The target is a DUF1353 domain-containing protein from Betaproteobacteria, or possibly one domain of it. The site of interest joins target strand residues near the N-terminus, including Leu8, Pro10 and Tyr17, with a loop running through Asp55, Phe57 and Pro59. All structures and outcomes here are computed, and none is measured by experiment.

Target sequence: MLSAQPQLSPWPEAEHYKLLTDYQIDTSAGPVTIPRHFHYDGASVPALAWQITYDPFHPDVMAPALVHDWLYYTHHIGTQVISREQADDILDDLFRRNGVGSTKRRIMTMAVKAAGGAVWANDPEDKSVLREIYAALIAEGLSDAQILQRYGLNQAMTH

The starting design is a 65-residue minibinder: MEKKKRIYIVQDKFYELFIEKTKHLPEVGIYKYKVGKEPSWEELKELQKEYDEVIIQPGPDIPEL

The predicted pose of the binder on its target:
Amino acid sequence: MLSAQPQLSPWPEAEHYKLLTDYQIDTSAGPVTIPRHFHYDGASVPALAWQITYDPFHPDVMAPALVHDWLYYTHHIGTQVISREQADDILDDLFRRNGVGSTKRRIMTMAVKAAGGAVWANDPEDKSVLREIYAALIAEGLSDAQILQRYGLNQAMTH
Amino acid sequence: MEKKKRIYIVQDKFYELFIEKTKHLPEVGIYKYKVGKEPSWEELKELQKEYDEVIIQPGPDIPEL
């Protein structure tokens, strides 16, 4: 089943994309719901692999890259902690689901496995981003319970 | 106060679909692109000078407007 496409807004000063509406997708490890306000640059996939394989906004890779960055920021699917290996496997599976050829997937997988560990490490800056998203959702009127139920964000922020 | 101007960046193959859906909304623009020739960060900055919102919509899903 082809992935639905996220709706994004550019933030050129940071060269990031900001998610405009919640994005939900089923993965081999369960459903993932990514809250609006999340912004990302695809940094969990090394820049070299992007240079070899795809231009920005390519429809085969936008959703997989969004999901992968989210998992690298949170280490969670809902309330369940996941490993880096699980996050990388989900990326490969989403690429395959979108019809990305085995050669490009192998390049991406090798790059992520070789270099992704530094990005996966819990950076204090990543938790700050999650707290900013939480605050924005609260300001829009969501309760703590709704944020936990929909995104698991409360648990991801505490680690 | 002018209405908020929005521009949707869409794939060329979905252009007519988006135009039909948005033709009744004069504040909405459509910028089409071909896969492999996406707008650069500099082009996106230029659009942000002219429009209050720039929205990347690479798939065929039609926004509720």
């Amino acid at each position: 089943m082809l992935s639905a496409q996220p709706q994004l807004s550019p933030w050129p000063e940071a060269e990031h994309y900001k998610l405009l509406t919640d994005y939900q997708i089923d993965t081999s490890a369960g459903p993932v719901t990514i809250p609006r306000h999340f912004h990302y640059d695809g940094a969990s996939v090394p820049a070299l692999a992007w240079q070899i394989t795809y231009d920005p906004f390519h429809p085969d890779v936008m959703a997989p890259a969004l999901v992968h960055d989210w998992l690298y920021y949170t280490h969670h699917i809902g309330t369940q902690v996941i490993s880096r290996e699980q996050a990388d496997d989900i990326l490969d599976d989403l690429f395959r689901r979108n019809g990305v050829g085995s050669t490009k997937r192998r390049i991406m997988t090798m790059a992520v496995k070789a270099a992704g560990g530094a990005v996966w490490a819990n950076d204090p800056e990543d938790k700050s981003v999650l707290r900013e998203i939480y605050a924005a959702l609260i300001a829009e009127g969501l309760s703590d319970a709704q944020i936990l139920q929909r995104y698991g964000l409360n648990q991801a922020m505490t680690h | 106060m002018e209405k908020k101007k929005r521009i949707y960046i869409v794939q060329d193959k979905f252009y007519e679909l988006f135009i039909e859906k948005t033709k009744h909304l004069p504040e909405v623009g459509i910028y089409k692109y071909k896969v492999g020739k996406e707008p650069s960060w500099e082009e996106l900055k230029e659009l942000q000078k002219e429009y209050d919102e720039v929205i990347i919509q690479p798939g065929p899903d039609i926004p509720e407007l």

Its third strand pairs with the target through a backbone hydrogen bond from Ile56 to target Leu8, while Trp41 in its second helix rests against target Pro10, Pro12, Glu15 and Tyr17. Mutations are always in the binder, and each variant is compared with the parent sequence, the best design so far.

Does Tyr15→Leu tend to improve or spoil predicted binding?

Result: It seems to do neither, and the parent sequence stays. Neither side chain makes steady contact with the target from this position in the first helix, which probably explains the indifference.

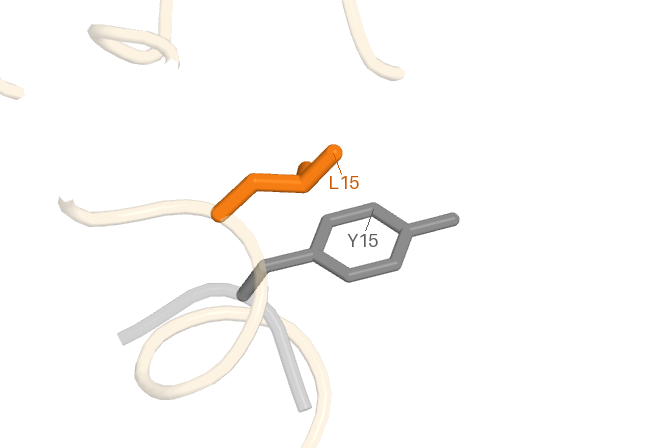
Tyr15→Leu has no target residue near enough to draw; close-ups show the old side chain in gray, the new in orange and target residues in blue. Only one of the repeated predictions is pictured each time, with dashes for its possible hydrogen bonds; only those that persist from model to model count as bonds in the text.

Is Gly36→Arg + Ile56→Glu + Gln57→Ala + Pro58→Leu harmful or helpful to the modelled complex?

Result: Harmful, and no reliable binding position emerges. Ile56 lies against target Leu8, Pro10, Tyr17 and Phe57, a greasy setting in which a charge is likely to be costly. Alanine also cannot reproduce the hydrogen bond from Gln57 to target Gln7. Still, no mutation can be blamed individually.

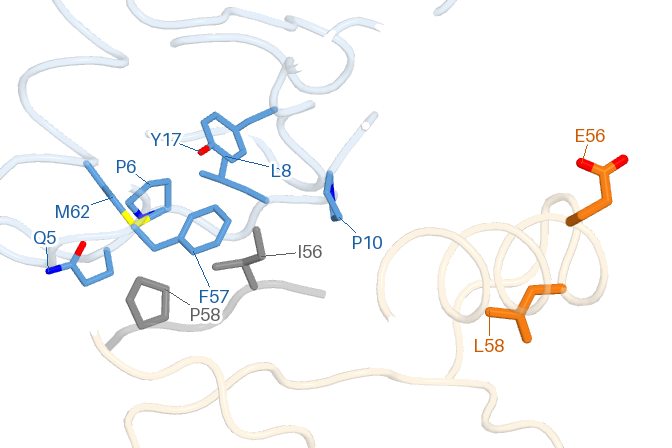
Ile56→Glu and Pro58→Leu are overlaid on the earlier pose, near target Gln5, Leu8, Pro10, Tyr17, Phe57 and Met62.

Which direction does predicted binding move with Tyr8→Gln + Trp41→Lys + Val54→Trp + Ile55→Asn?

Result: Downward, again without a trustworthy pose. Lysine lacks the broad ring that Trp41 lays against the target's prolines, tryptophan may crowd the spot where Val54 meets target Pro10, and asparagine is a polar stand-in for Ile55 beside target Leu20. Any of these could contribute.

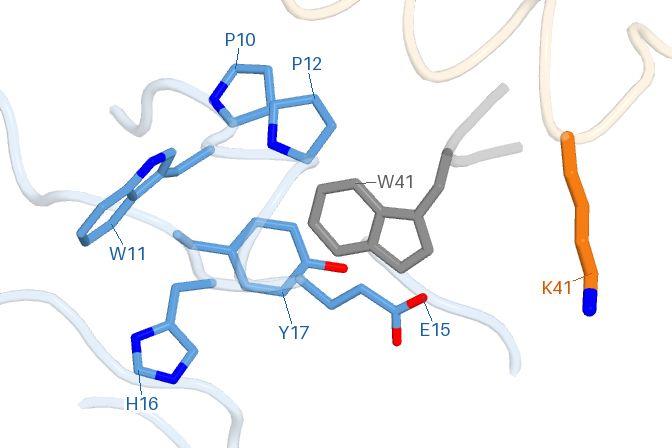
Trp41→Lys is overlaid on the earlier pose, near target Pro10, Trp11, Pro12, Glu15, His16 and Tyr17.

True or false: Gly36→Glu strengthens predicted binding.

Result: True, and this variant becomes the parent sequence. The loop glycine only brushes target Asp55, and the glutamate only brushes target Trp50, but the whole binder shifts. Binder Tyr33 now hydrogen-bonds to target Asp55 and lies against target Pro56 and Phe57, while binder Glu38 escapes the like charge of that aspartate. The benefit seems to come from this repositioning.

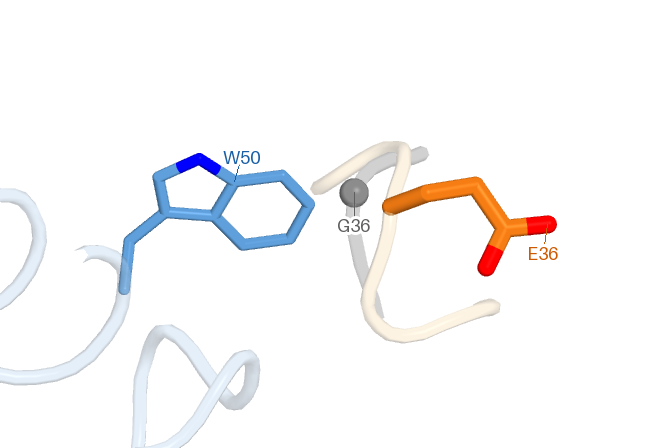
Gly36→Glu is shown near target Trp50, with the old binder overlaid on the new pose.

Does Gln11→Ser + Val35→Asp + Pro58→Ala + Asp61→Ser weaken or strengthen the modelled association?

Result: It strengthens it, and all four mutations go forward. Their own contacts explain little. Position 11 still grazes target Asp55, Ser61 grazes target Ser3, position 35 gives up target Tyr54 and Asp55, and position 58 gives up target Gln5. Elsewhere, binder Ile55 and Gln57 engage target Gln7, which may help, although credit cannot be divided among the mutations.

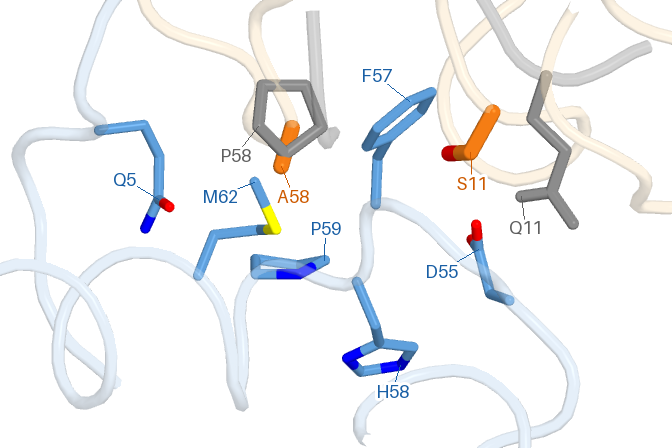
Pro58→Ala and Gln11→Ser are shown with target Gln5, Asp55, Phe57, Pro59 and Met62.

Is Ser11→Arg a predicted improvement over the parent sequence?

Result: No, it is a step backward. Arginine forms a salt bridge with target Asp55, which serine scarcely reaches. However, binder Phe14 leaves target Pro59 and binder Gln57 leaves target Gln7. Accommodating the long side chain in this loop apparently costs more than the charge pair returns.

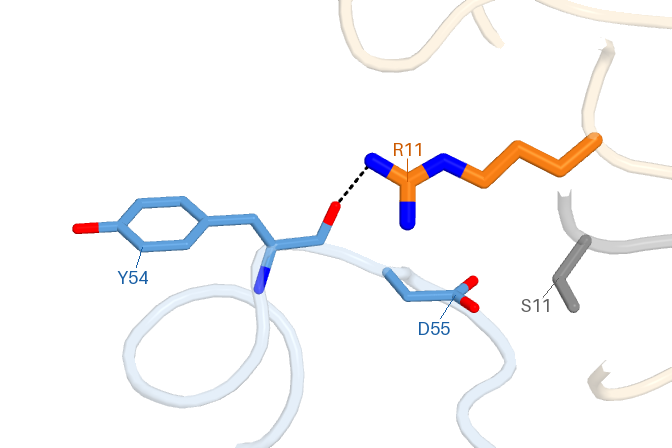
Ser11→Arg is shown with target Tyr54 and Asp55.

Would you expect Ala58→Pro to improve or spoil binding?

Result: It is predicted to improve it, and the restored proline joins the parent sequence. The ring keeps alanine's contacts with target Pro59 and Met62 and adds target Pro6, perhaps also stiffening the loop after the third strand. Binder Phe14 and Pro60 now reach target Met1. The earlier four-mutation variant therefore probably gained in spite of its alanine.

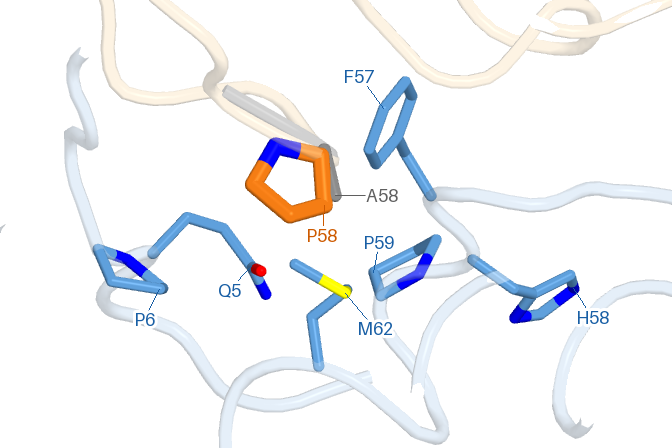
Ala58→Pro is shown with target Gln5, Pro6, Pro59 and Met62.

Is Tyr8→Phe harmful or helpful to the computed complex?

Result: Harmful, so tyrosine stays in the first strand. Removing its hydroxyl ends a faint contact with target Gln7. The hydroxyl may matter there or within the binder, but so slight a contact does not really explain the loss.

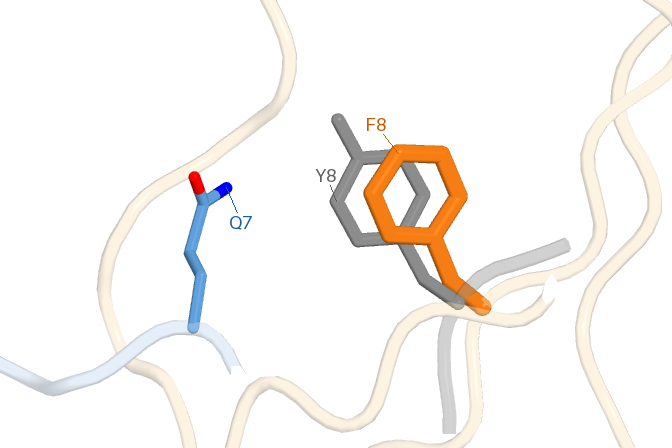
Tyr8→Phe is shown with target Gln7.

Which way does predicted binding move with Val54→Ala?

Result: Sharply downward. Alanine still touches target Pro10 and even gains a backbone hydrogen bond to target Ser9. Yet binder Ile9 loses target Phe57, and binder Ser11 and Asp12 lose hydrogen bonds to target Asp55. Valine's branched side chain suits a strand and may seat the binder so that it reaches both parts of the site.

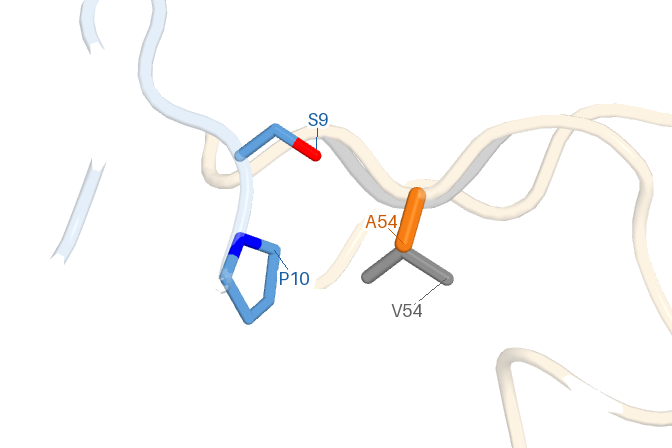
Val54→Ala is shown with target Ser9 and Pro10.

True or false: Phe14→Asp strengthens binding in the model.

Result: False; predicted binding gets weaker. From its loop, the phenyl ring lies against target Met1 and Pro59, whereas aspartate holds no lasting contact. A short, charged side chain is presumably a poor match for these nonpolar partners.

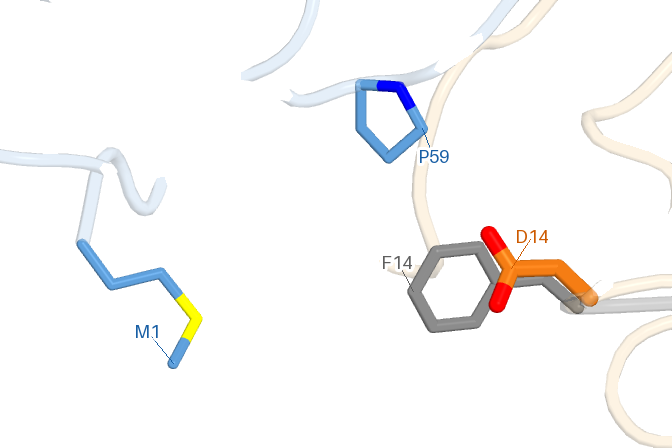
Phe14→Asp is shown with target Met1 and Pro59.

Does Phe14→Met weaken or strengthen the predicted association?

Result: It weakens it. Methionine is nonpolar, but it too fails to hold target Met1 and Pro59, and binder Ser11 loses its hydrogen bond to target Asp55. Greasiness alone seems insufficient, which suggests that the flat, rigid ring matters.

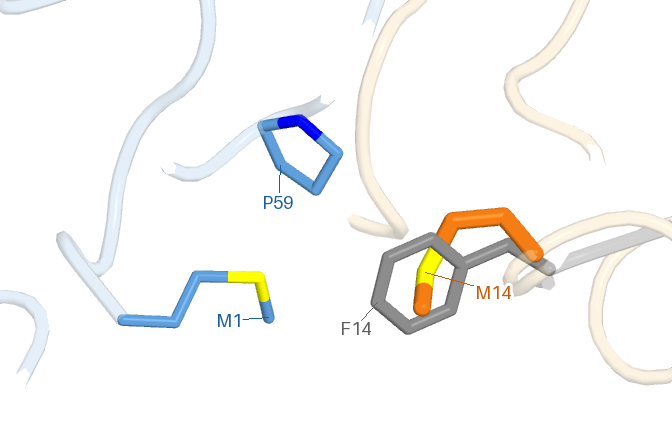
Phe14→Met is shown with target Met1 and Pro59.

Is Ile55→Phe expected to bind better than the parent sequence?

Result: No, it is a long step backward in the model. Isoleucine touches target Gln7 and Leu20, while phenylalanine keeps only Leu20. Binder Gln57 stops resting on target Gln7, and binder Asp12 loses its backbone bond to target Asp55. The larger ring probably disturbs how the third strand sits.

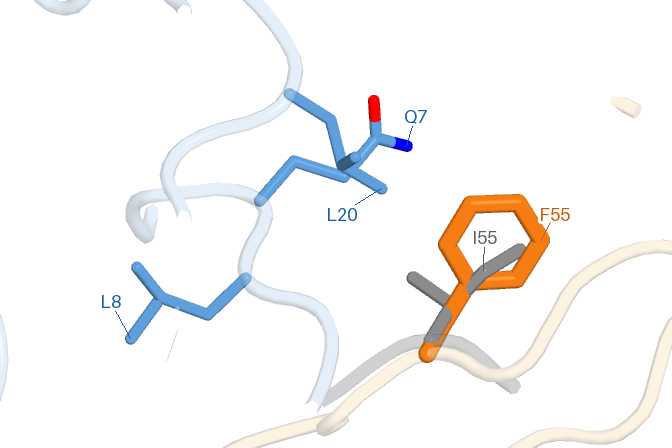
Ile55→Phe is shown with target Gln7, Leu8 and Leu20.

Does Ser11→Lys tend to improve or spoil modelled binding?

Result: It spoils it badly. Serine hydrogen-bonds to target Asp55 in the parent sequence, but with lysine no dependable pose is found. Together with the arginine result, this suggests that a long, positive side chain fits poorly here despite the nearby acid.

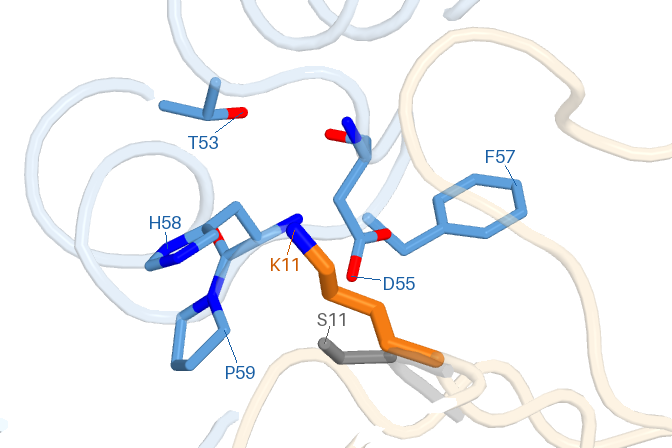
Ser11→Lys is overlaid on the earlier pose, near target Thr53, Asp55, Phe57, His58 and Pro59.

Is Glu38→Ile harmful or helpful to the predicted complex?

Result: Helpful, and it enters the parent sequence. The loop glutamate touches target Pro56, whereas isoleucine nestles against target Tyr17 and Phe57, aromatic partners that plausibly prefer a hydrocarbon to a charge. Binder Lys13 gains a salt bridge with target Asp60, and binder Phe14 reaches target Leu2. The variant comes out ahead even though binder Ser11 and Asp12 give up their bonds to target Asp55.

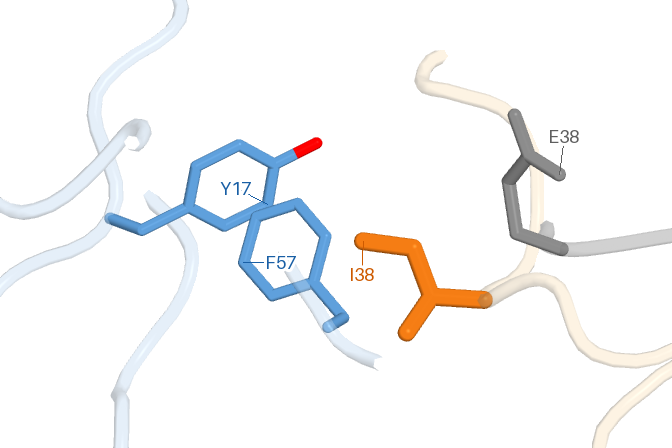
Glu38→Ile is shown with target Tyr17 and Phe57, with the old binder overlaid on the new pose.

In which direction does Ile56→Val move computed binding?

Result: Downward. Valine keeps the backbone bond to target Leu8 and still touches target Leu8 and Tyr17. However, binder Lys37 loses its salt bridge with target Asp55, and binder Trp41 slips off target Pro10. One methylene less may leave the middle of the interface underfilled.

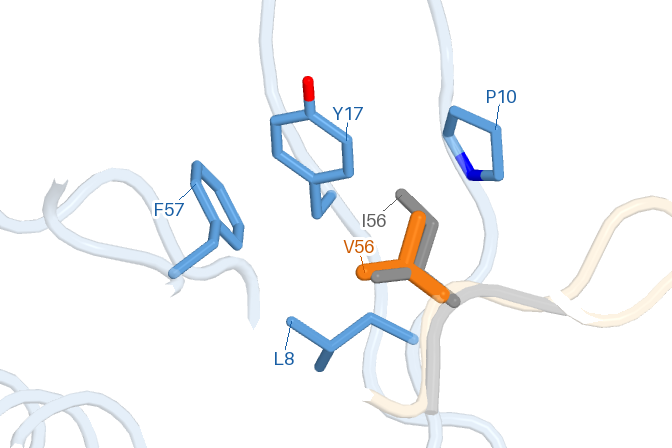
Ile56→Val is shown with target Leu8, Pro10, Tyr17 and Phe57.

True or false: Phe14→Ile + Glu36→Asp + Lys37→Val + Ile38→Val strengthens predicted binding.

Result: False; it becomes far weaker in the model. Position 14 loses target Leu2 and Pro59, position 37 loses the salt bridge, and position 38 trades target Tyr17 for Asp55. Position 36 remains marginal, while binder Tyr33 lets go of target Phe57. These losses are all plausible causes, and the variant cannot separate them.

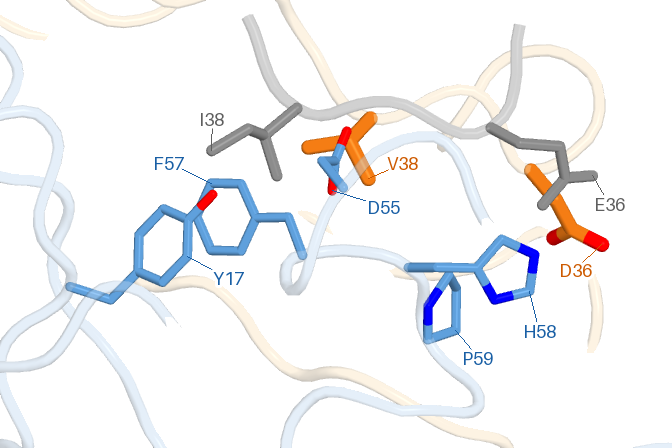
Ile38→Val and Glu36→Asp are shown with target Tyr17, Asp55, Phe57, His58 and Pro59.

The best design overall is therefore the Glu38→Ile variant, which carries Gln11→Ser + Val35→Asp + Gly36→Glu + Glu38→Ile + Asp61→Ser relative to the start. It is predicted to bind far better than the starting design, with a confidently modelled interface.

Final sequence: MEKKKRIYIVSDKFYELFIEKTKHLPEVGIYKYKDEKIPSWEELKELQKEYDEVIIQPGPSIPEL

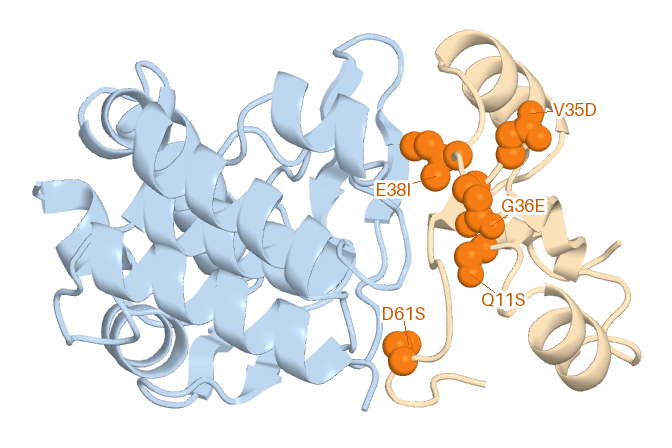
The final complex shows the target in pale blue, the binder in pale orange and side chains that differ from the start as orange spheres.

What, then, does this target want? The predictions favor a binder strand paired with target Leu8 and lined with branched nonpolar side chains of the proper size: Val54, Ile55 and Ile56. After it, Gln57 hydrogen-bonds to target Gln7 and Pro58 rests on target Pro59 and Met62. The binder's Trp41 covers the patch from target Pro10 to Tyr17, with Gln48 bonding to the backbone of that proline, although neither is tested alone.

Around the target's loop, the predictions favor an aromatic ring at binder position 14, isoleucine at 38 and a small polar residue at 11, with glutamate preferred to glycine at 36 and tyrosine to phenylalanine at 8. Binder Tyr33 holds target Phe57, while binder Lys13 and Lys37 pair with target Asp60 and Asp55. The predictions argue against shrinking positions 54 and 56, enlarging 55, putting charge against the nonpolar patches, or forcing a salt bridge from position 11.